# Designing a nanobody against NADPH-dependent FMN reductase

A histidine on a helix of NADPH-dependent FMN reductase stands out in this binding site, among alanines, leucines, prolines and scattered charges. Its ring can both form hydrogen bonds and lie against nonpolar side chains.

Target sequence: MASVLTVWGSPSAASRTGVVARHVAARLRADGHDLSTLAVRDLPAEALLHADFADPHLRAAVAAVADADALVIASPVYKAAYSGVLKTFLDVLPQFALRGKEILPVLTGGTPAHVLALDYALRPVLTSLGADHVAQGWFVHERFVNPTGEEIEPEGAAPLNELVDSFSARLRRSTPPSASATPPLTAGAAAA

Starting nanobody: QVQLQESGGGLVQPGGSLRLSCAASGSISSFRGRGWYRQAPGKQRELVAAIYRQGFTFYADSVKGRFTISRDNAKNTVYLQMNSLKPEDTAVYYCTAITRDSPVEYWGQGTQVTVSS

Folding the sequences together gives this model.
């Protein structure tokens, strides 16, 4: 079980990115992880725009990143990149904020430029924040996403689900056991 | 034009519980987050708990595990359940709201919480 923070950078509450982000979160939650969702659009826009590090709500969101074992980072593809909304939040994270975290990037859109957005725009920013465990990630084409029905068509969902399941398995291997847990050779030792 | 009204403060013994309520007027669709700050005598105000539109919750380290924020959107109301109260929790508690359409965080008038033997 790991604590997973979903960070999604859509400027709209009713977005295909939101549908995909909730799908991923629901699948990870069903697999036993502890999920929380941070929509960047819910943070104070003036504080984001001005990078006001003292703003209590930005500090709360930054603390949530610090406390999470893993992040799911979800964004629409805009102009061959992730959204400016997401970038305003990434800009207020401290140096090395993503060190030691498992990261799953997920993008949505209707553009062939998705390779540019994921590998050339988003991944370098995550690396600059210290991320060293960034999953391959996935682009979900908008034609597979029905925002009214809150669903992803099976053709679009299947490859996403495989990546999500692989990510979940990695979280289980990389998440430290609780402080009371011991290796099987010492579990139930005569100290009980 | 958001108006916030707190209730539920009072005097309680250490180890006791209180539940604060904050009713809001105005358009619920514009809210991005609701929060509780506190200010003890001689201290700076601090954000104690917040709940955001998409369900993310925040708690200050000093209250984690003891305080729970919740909301009832039908009543446009947020709650702060405060358990295992300590003298250090004595403060004026203010509910707040942030919206998408204004840079100003809105504040209630505050309610006193006193934890004393």
């Amino acid at each position: 079980m790991a604590s997973v923070l979903t960070v999604w950078g859509s400027p709209s509450a009713a977005s295909r990115t939101g549908v995909v982000a909730r799908h991923v979160a629901a699948r990870l939650r069903a697999d036993g992880h502890d999920l929380s969702t941070l929509a960047v659009r819910d943070l104070p826009a003036e504080a984001l725009l001005h990078a006001d590090f003292a703003d209590p709500h930005l500090r709360a969101a930054v603390a949530a990143v610090a406390d999470a074992d893993a992040l799911v980072i979800a964004s629409p593809v805009y102009k061959a990149a992730y959204s400016g909304v997401l970038k305003t939040f990434l800009d207020v994270l401290p140096q090395f904020a993503l060190r030691g975290k498992e990261i799953l990037p997920v993008l949505t859109g209707g553009t062939p430029a998705h390779v540019l957005a994921l590998d050339y725009a988003l991944r370098p920013v995550l690396t600059s924040l210290g991320a060293d465990h960034v999953a391959q990630g996935w682009f979900v084409h908008e034609r597979f996403v029905n925002p009214t029905g809150e669903e992803i068509e099976p053709e679009g969902a299947a490859p996403l689900n495989e990546l999500v399941d692989s990510f979940s398995a990695r979280l289980r291997r990389s998440t430290p056991p609780s402080a009371s847990a011991t290796p099987p050779l010492t579990a139930g030792a005569a100290a009980a | 034009q958001v108006q916030l009204q707190e209730s539920g403060g009072g005097l309680v013994q250490p180890g006791g519980s209180l539940r604060l309520s904050c009713a809001a007027s105005g358009s619920i669709s514009s809210f991005r987050g609701r929060g509780w700050y506190r200010q003890a005598p001689g201290k700076q105000r601090e954000l104690v708990a917040a709940i955001y539109r998409q369900g993310f919750t925040f708690y200050a380290d000093s209250v984690k595990g003891r305080f729970t924020i919740s909301r009832d959107n039908a009543k446009n109301t947020v709650y702060l359940q405060m358990n295992s109260l300590k003298p250090e929790d004595t403060a004026v508690y203010y509910c707040t709201a942030i919206t998408r359409d204004s840079p100003v965080e809105y504040w209630g008038q505050g309610t006193q919480v006193t934890v004393s033997s």

Every structure and binding effect described here is computed rather than measured. Residues are numbered sequentially along each chain, not by an antibody convention. Each mutant is built on and compared with the reference, the best design so far.

## 1. Arg32→Asn, Gln54→Arg, Arg100→Pro

Q: The binder's Arg32, in CDR1, touches target Arg41 and Asp42. Gln54, in CDR2, touches target Trp8 and Ala39, and its backbone hydrogen-bonds to Asp42. Arg100, in CDR3, lies near the like charge of Arg41. What happens when all three change?

A: Predicted affinity is far lower, and no reliable pose emerges. Another arginine near Arg41 may add repulsion, but no single change can be blamed.

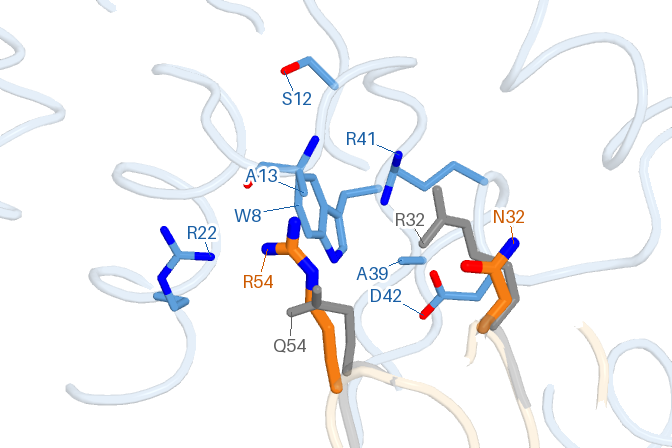
Gln54→Arg and Arg32→Asn overlaid on the reference pose, with old side chains gray, new ones orange and target residues, including Trp8, Arg41 and Asp42, blue. Each close-up shows one of several predicted models, with close polar atoms joined by dashes; the text counts only contacts that most of the models share.

## 2. Arg32→Lys

Q: Can lysine, also positive, stand in for the binder's arginine against target Arg41 and Asp42?

A: The change is expected to hurt. Lys32 touches Asp42 but not Arg41. Binder Arg53 gains contact with Asp42, while Gln54 loses its backbone bond to it. Arginine's broad, flat tip may fit better here.

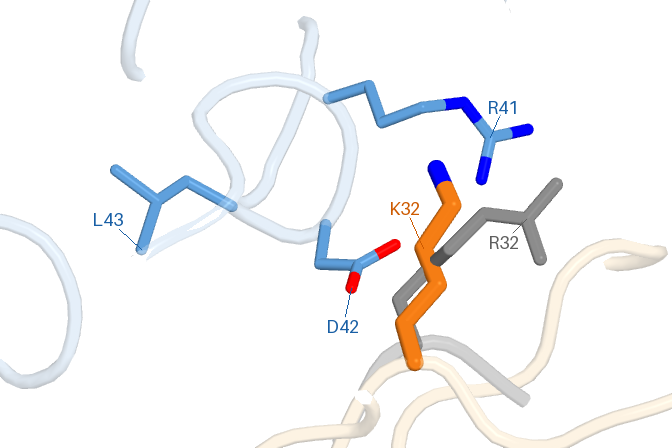
Arg32→Lys beside target Arg41, Asp42 and Leu43.

## 3. Tyr52→His

Q: Tyr52, in CDR2, rests against target His57 and hydrogen-bonds to it. Will a smaller polar ring serve?

A: Histidine is predicted to be very harmful, leaving the binder's placement uncertain. It probably cannot reach as far as tyrosine's hydroxyl.

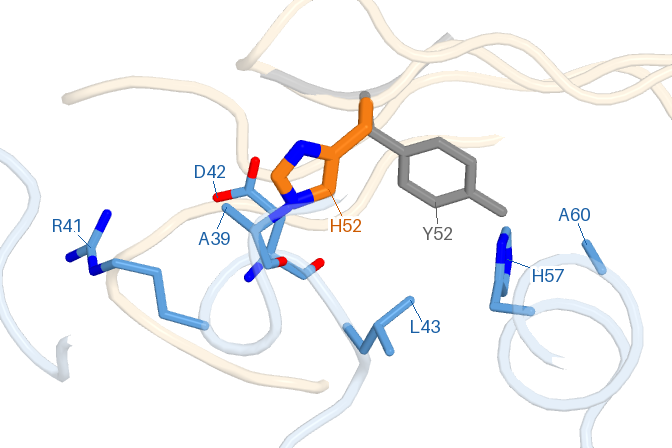
Tyr52→His overlaid on the reference pose, near target Leu43, His57 and Ala60.

## 4. Arg32→Lys, Gln54→Ser, Pro103→Asp

Q: Binder Arg32 meets target Arg41 and Asp42, Gln54 meets Trp8, Ala39 and Asp42, and Pro103 in CDR3 leans on Glu46. How does this combination fare?

A: It is predicted to be beneficial and becomes the reference. Lys32 touches Asp42. Ser54 touches target Thr37, hydrogen-bonds to its backbone and keeps its own backbone bond to Asp42. Asp103 lies against target Pro44 and Ala45 and hydrogen-bonds to the backbone of Ala45 and Glu46. Elsewhere, framework Tyr37 gains a hydrogen bond to target His57, and binder Ile98 leaves Pro44.

Aspartate suits the exposed backbone NH groups at the start of a helix, which may explain the gain, though this mutant cannot separate the changes.

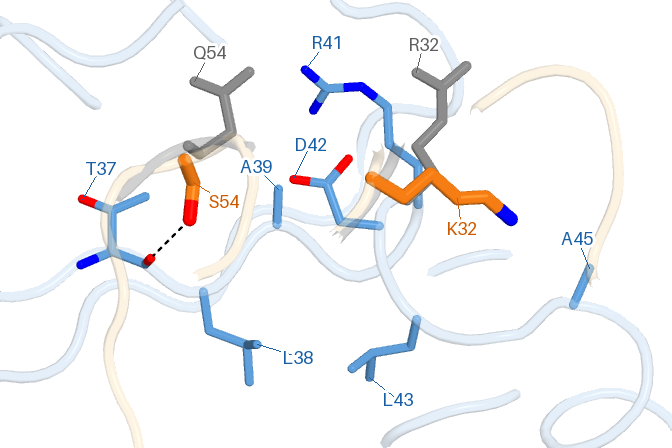
Gln54→Ser and Arg32→Lys with target Thr37, Arg41 and Asp42.

## 5. Tyr52→Leu

Q: Binder Tyr52 offers target His57 both a surface and a hydrogen bond. What does a purely nonpolar side chain do?

A: Leucine is predicted to be strongly deleterious, with no dependable pose. Hydrophobicity alone seems insufficient.

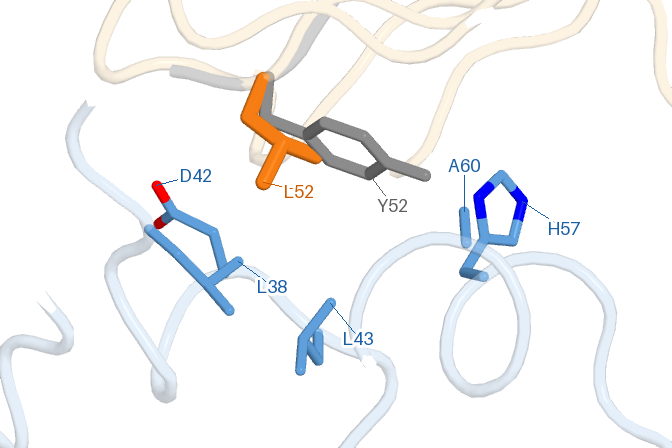
Tyr52→Leu overlaid on the reference pose, near target Leu43 and His57.

## 6. Phe58→Tyr

Q: Phe58, in CDR2, sits against target Ala60. Does adding a hydroxyl matter?

A: The change is predicted to be neutral and is not kept. Tyr58 still touches Ala60, presumably through the shared ring. Binder Phe56 gains contact with target Ala61, while Ser54 loses its backbone bond to Asp42.

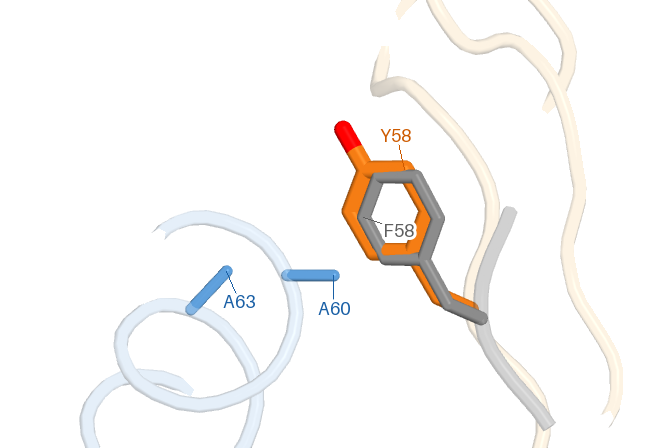
Phe58→Tyr beside target Ala60 and Ala63.

## 7. Tyr52→Lys, Phe56→Trp, Arg100→Tyr

Q: Binder Tyr52 bonds to target His57, Phe56 in CDR2 covers target Leu38 and Ala64, and Arg100 lies near Arg41. What follows from replacing them together?

A: This is expected to hurt greatly, and the complex cannot be modelled with confidence. Losing Tyr52 could be enough, so the other changes remain unjudged.

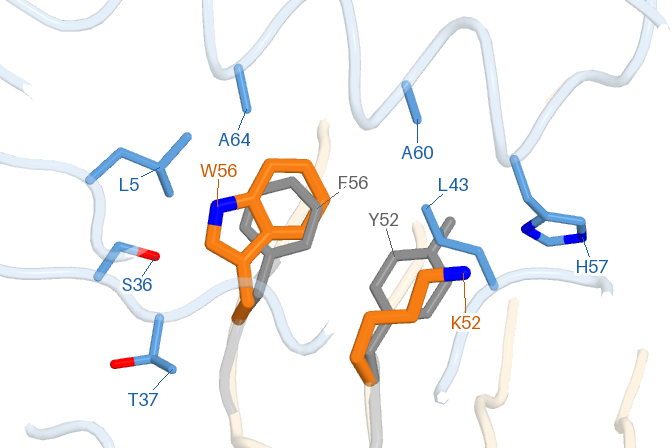
Tyr52→Lys and Phe56→Trp overlaid on the reference pose, near target Leu5, His57 and Ala64.

## 8. Lys32→Tyr

Q: Binder Lys32 touches target Asp42. How does an aromatic ring do there?

A: Predicted affinity is much lower, and no convincing pose is found. Tyrosine may be too bulky, and it removes a positive charge beside an acidic residue.

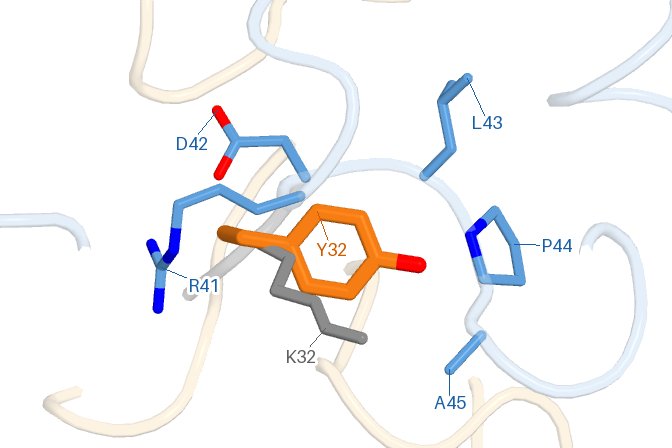
Lys32→Tyr with target Arg41, Asp42 and Leu43.

## 9. Ser54→Gln

Q: Binder Ser54 hydrogen-bonds with target Thr37 and Asp42. What if the original glutamine returns?

A: The reversal is predicted to be harmless but no gain, so Ser54 stays. Gln54 gives up those bonds and rests on target Trp8, Thr37 and Ala39, apparently an even trade. This design differs from mutant 2 only by Asp103, which points to that residue as the source of mutant 4's advantage.

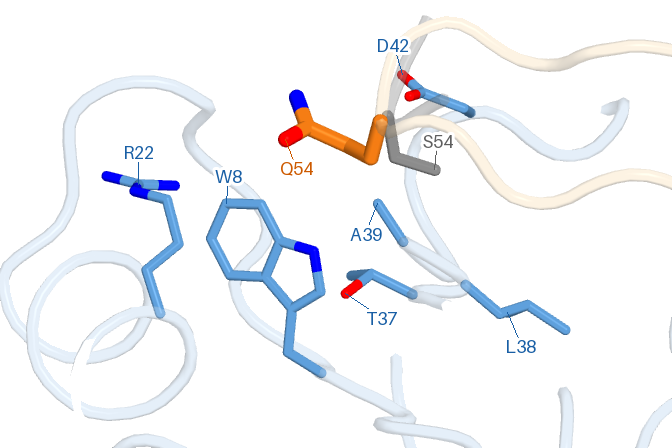
Ser54→Gln among target Trp8, Thr37 and Ala39.

## 10. Arg53→Ala

Q: Arg53, in CDR2, lies close to target Arg41, which is also positive. What comes of trimming it to a methyl group?

A: The change is predicted to be very helpful, and this mutant becomes the reference. The backbone of Ala53 hydrogen-bonds to target Asp42. Binder Arg100 now forms a salt bridge with Asp42, lies against Arg41 and hydrogen-bonds to its backbone. Removing Arg53 probably eases repulsion and lets Arg100 settle in.

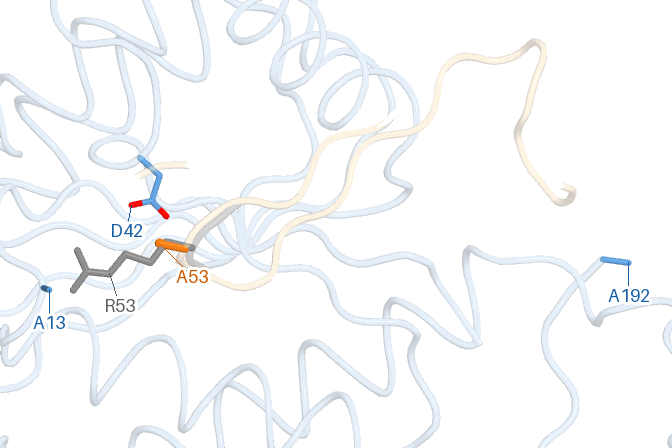
Arg53→Ala with target Ala13, Asp42 and Ala192.

## 11. Phe58→Trp, Ile98→Thr, Arg100→Lys

Q: Binder Phe58 touches target Ala60, Ile98 in CDR3 touches His57, and Arg100 engages Arg41 and Asp42. Can related side chains take over?

A: The set is predicted to be highly deleterious. The binder shifts, and none of the new residues holds a consistent contact. Binder Lys32 loses a hydrogen bond to the backbone of target Leu43, Tyr37 leaves Pro56, and Glu105 no longer rests against His57. Exact shape seems to matter, though the responsible change is unclear.

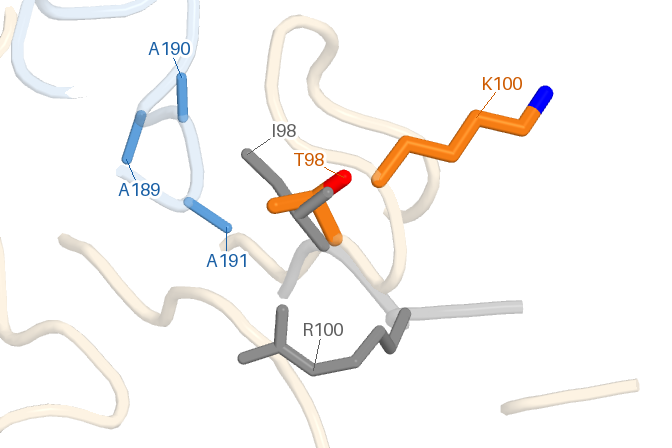
Arg100→Lys and Ile98→Thr, with the old binder overlaid on the new pose, near target Ala189, Ala190 and Ala191.

## 12. Lys32→Asn, Tyr52→His, Phe56→His

Q: Binder Lys32 contacts target Asp42 and Leu43, Tyr52 bonds to His57, and Phe56 now covers Leu38, Ala61 and Ala64. What do smaller polar residues bring?

A: They are expected to hurt badly, and the pose is unresolved. His52 alone has a similar effect in mutant 3, which obscures the roles of its companions.

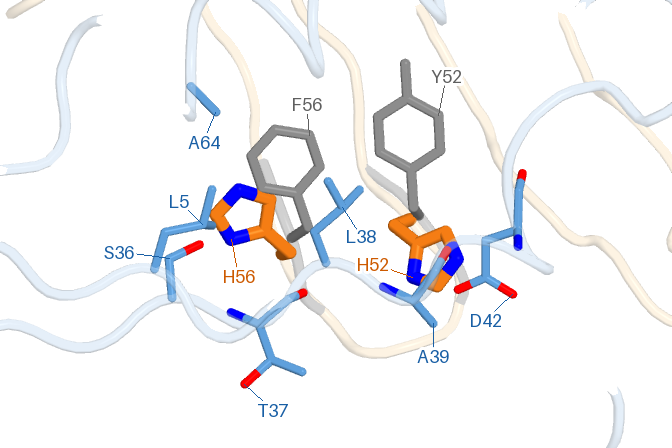
Phe56→His and Tyr52→His overlaid on the reference pose, near target Leu38, Asp42 and Ala64.

## 13. Tyr52→Val, Phe56→Leu, Ile98→Lys

Q: Binder Tyr52 and Ile98 both touch target His57, while Phe56 covers the patch around Leu38. What if both rings become aliphatic and the isoleucine becomes charged?

A: Predicted affinity is far lower, with no trustworthy pose to inspect. Lost packing around His57 is a plausible cause, but the changes are not isolated.

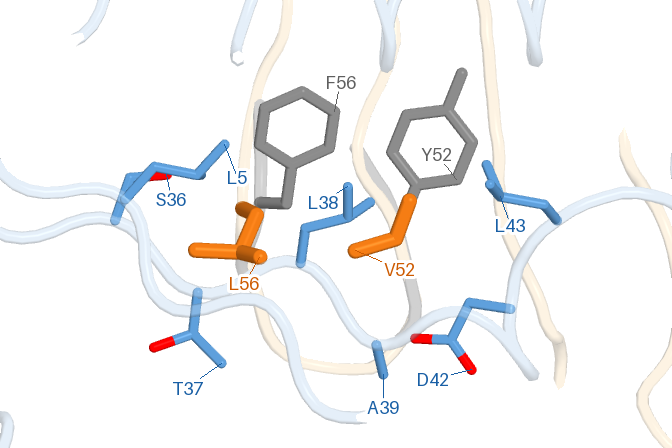
Phe56→Leu and Tyr52→Val overlaid on the reference pose, near target Leu38, Asp42 and Leu43.

## 14. Tyr52→Thr, Phe58→Tyr, Glu105→Ile

Q: Binder Tyr52 and CDR3's Glu105 both hydrogen-bond to target His57, and Phe58 touches Ala60. How do these replacements compare?

A: Together they are predicted to be very harmful, and the binder finds no clear position. Removing partners of His57 is the likelier cause, since Tyr58 alone makes little difference in mutant 6.

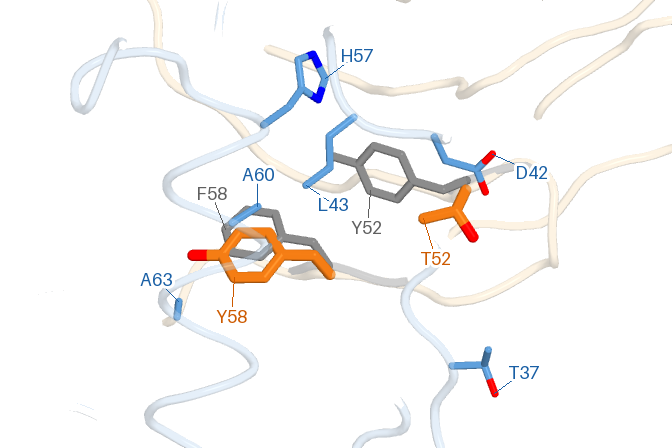
Tyr52→Thr and Phe58→Tyr overlaid on the reference pose, near target His57, Ala60 and Ala63.

## 15. Phe58→Tyr

Q: Binder Phe58 still rests on target Ala60. Does tyrosine behave differently now that the binder carries Ala53?

A: Again it is predicted to be neutral, and the reference stands. The ring keeps its Ala60 contact, and the hydroxyl appears to add nothing.

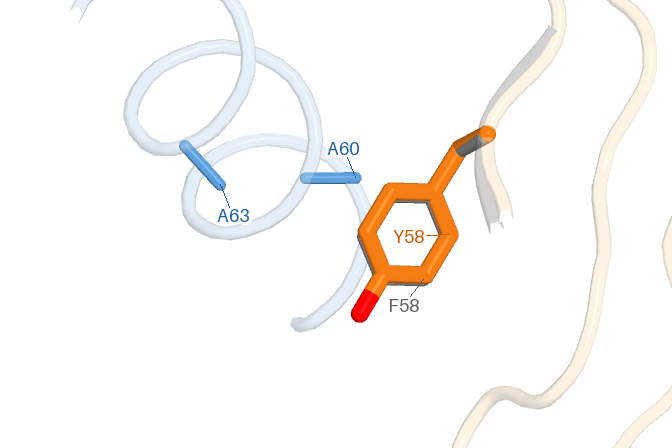
Phe58→Tyr next to target Ala60 and Ala63.

## What this target wants

The best design is mutant 10, carrying Arg32→Lys, Arg53→Ala, Gln54→Ser and Pro103→Asp. Its interface is confidently modelled, and its predicted affinity is far higher than that of the starting nanobody.

Final sequence: QVQLQESGGGLVQPGGSLRLSCAASGSISSFKGRGWYRQAPGKQRELVAAIYASGFTFYADSVKGRFTISRDNAKNTVYLQMNSLKPEDTAVYYCTAITRDSDVEYWGQGTQVTVSS

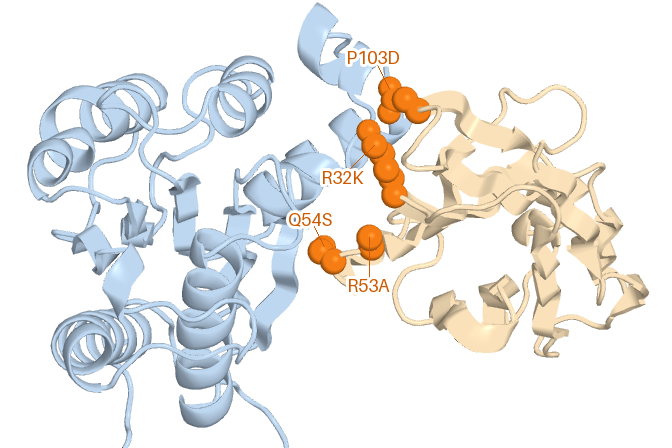
The final complex, with the target pale blue, the binder pale orange and side chains that differ from the start as orange spheres.

The predictions favor surrounding target His57 with hydrogen bonds from binder Tyr37, Tyr52 and Glu105 and nonpolar contact from Leu47 and Ile98. Of these, only Tyr52 is tested alone, and every mutant lacking it fares far worse. Nearby, binder Phe56 covers target Leu38, Ala61 and Ala64, either phenylalanine or tyrosine at position 58 suits Ala60, and framework Lys64 pairs with target Asp67.

Around target Arg41 and Asp42, they favor a small, uncharged residue at binder position 53, with Arg100 supplying the salt bridge and a long, positive side chain at 32. Aspartate at 103 appears to suit the backbone of target Ala45 and Glu46, while position 54 accepts serine or glutamine. They argue against replacing Tyr52, placing tyrosine at 32, or crowding target Arg41 with an arginine at 53.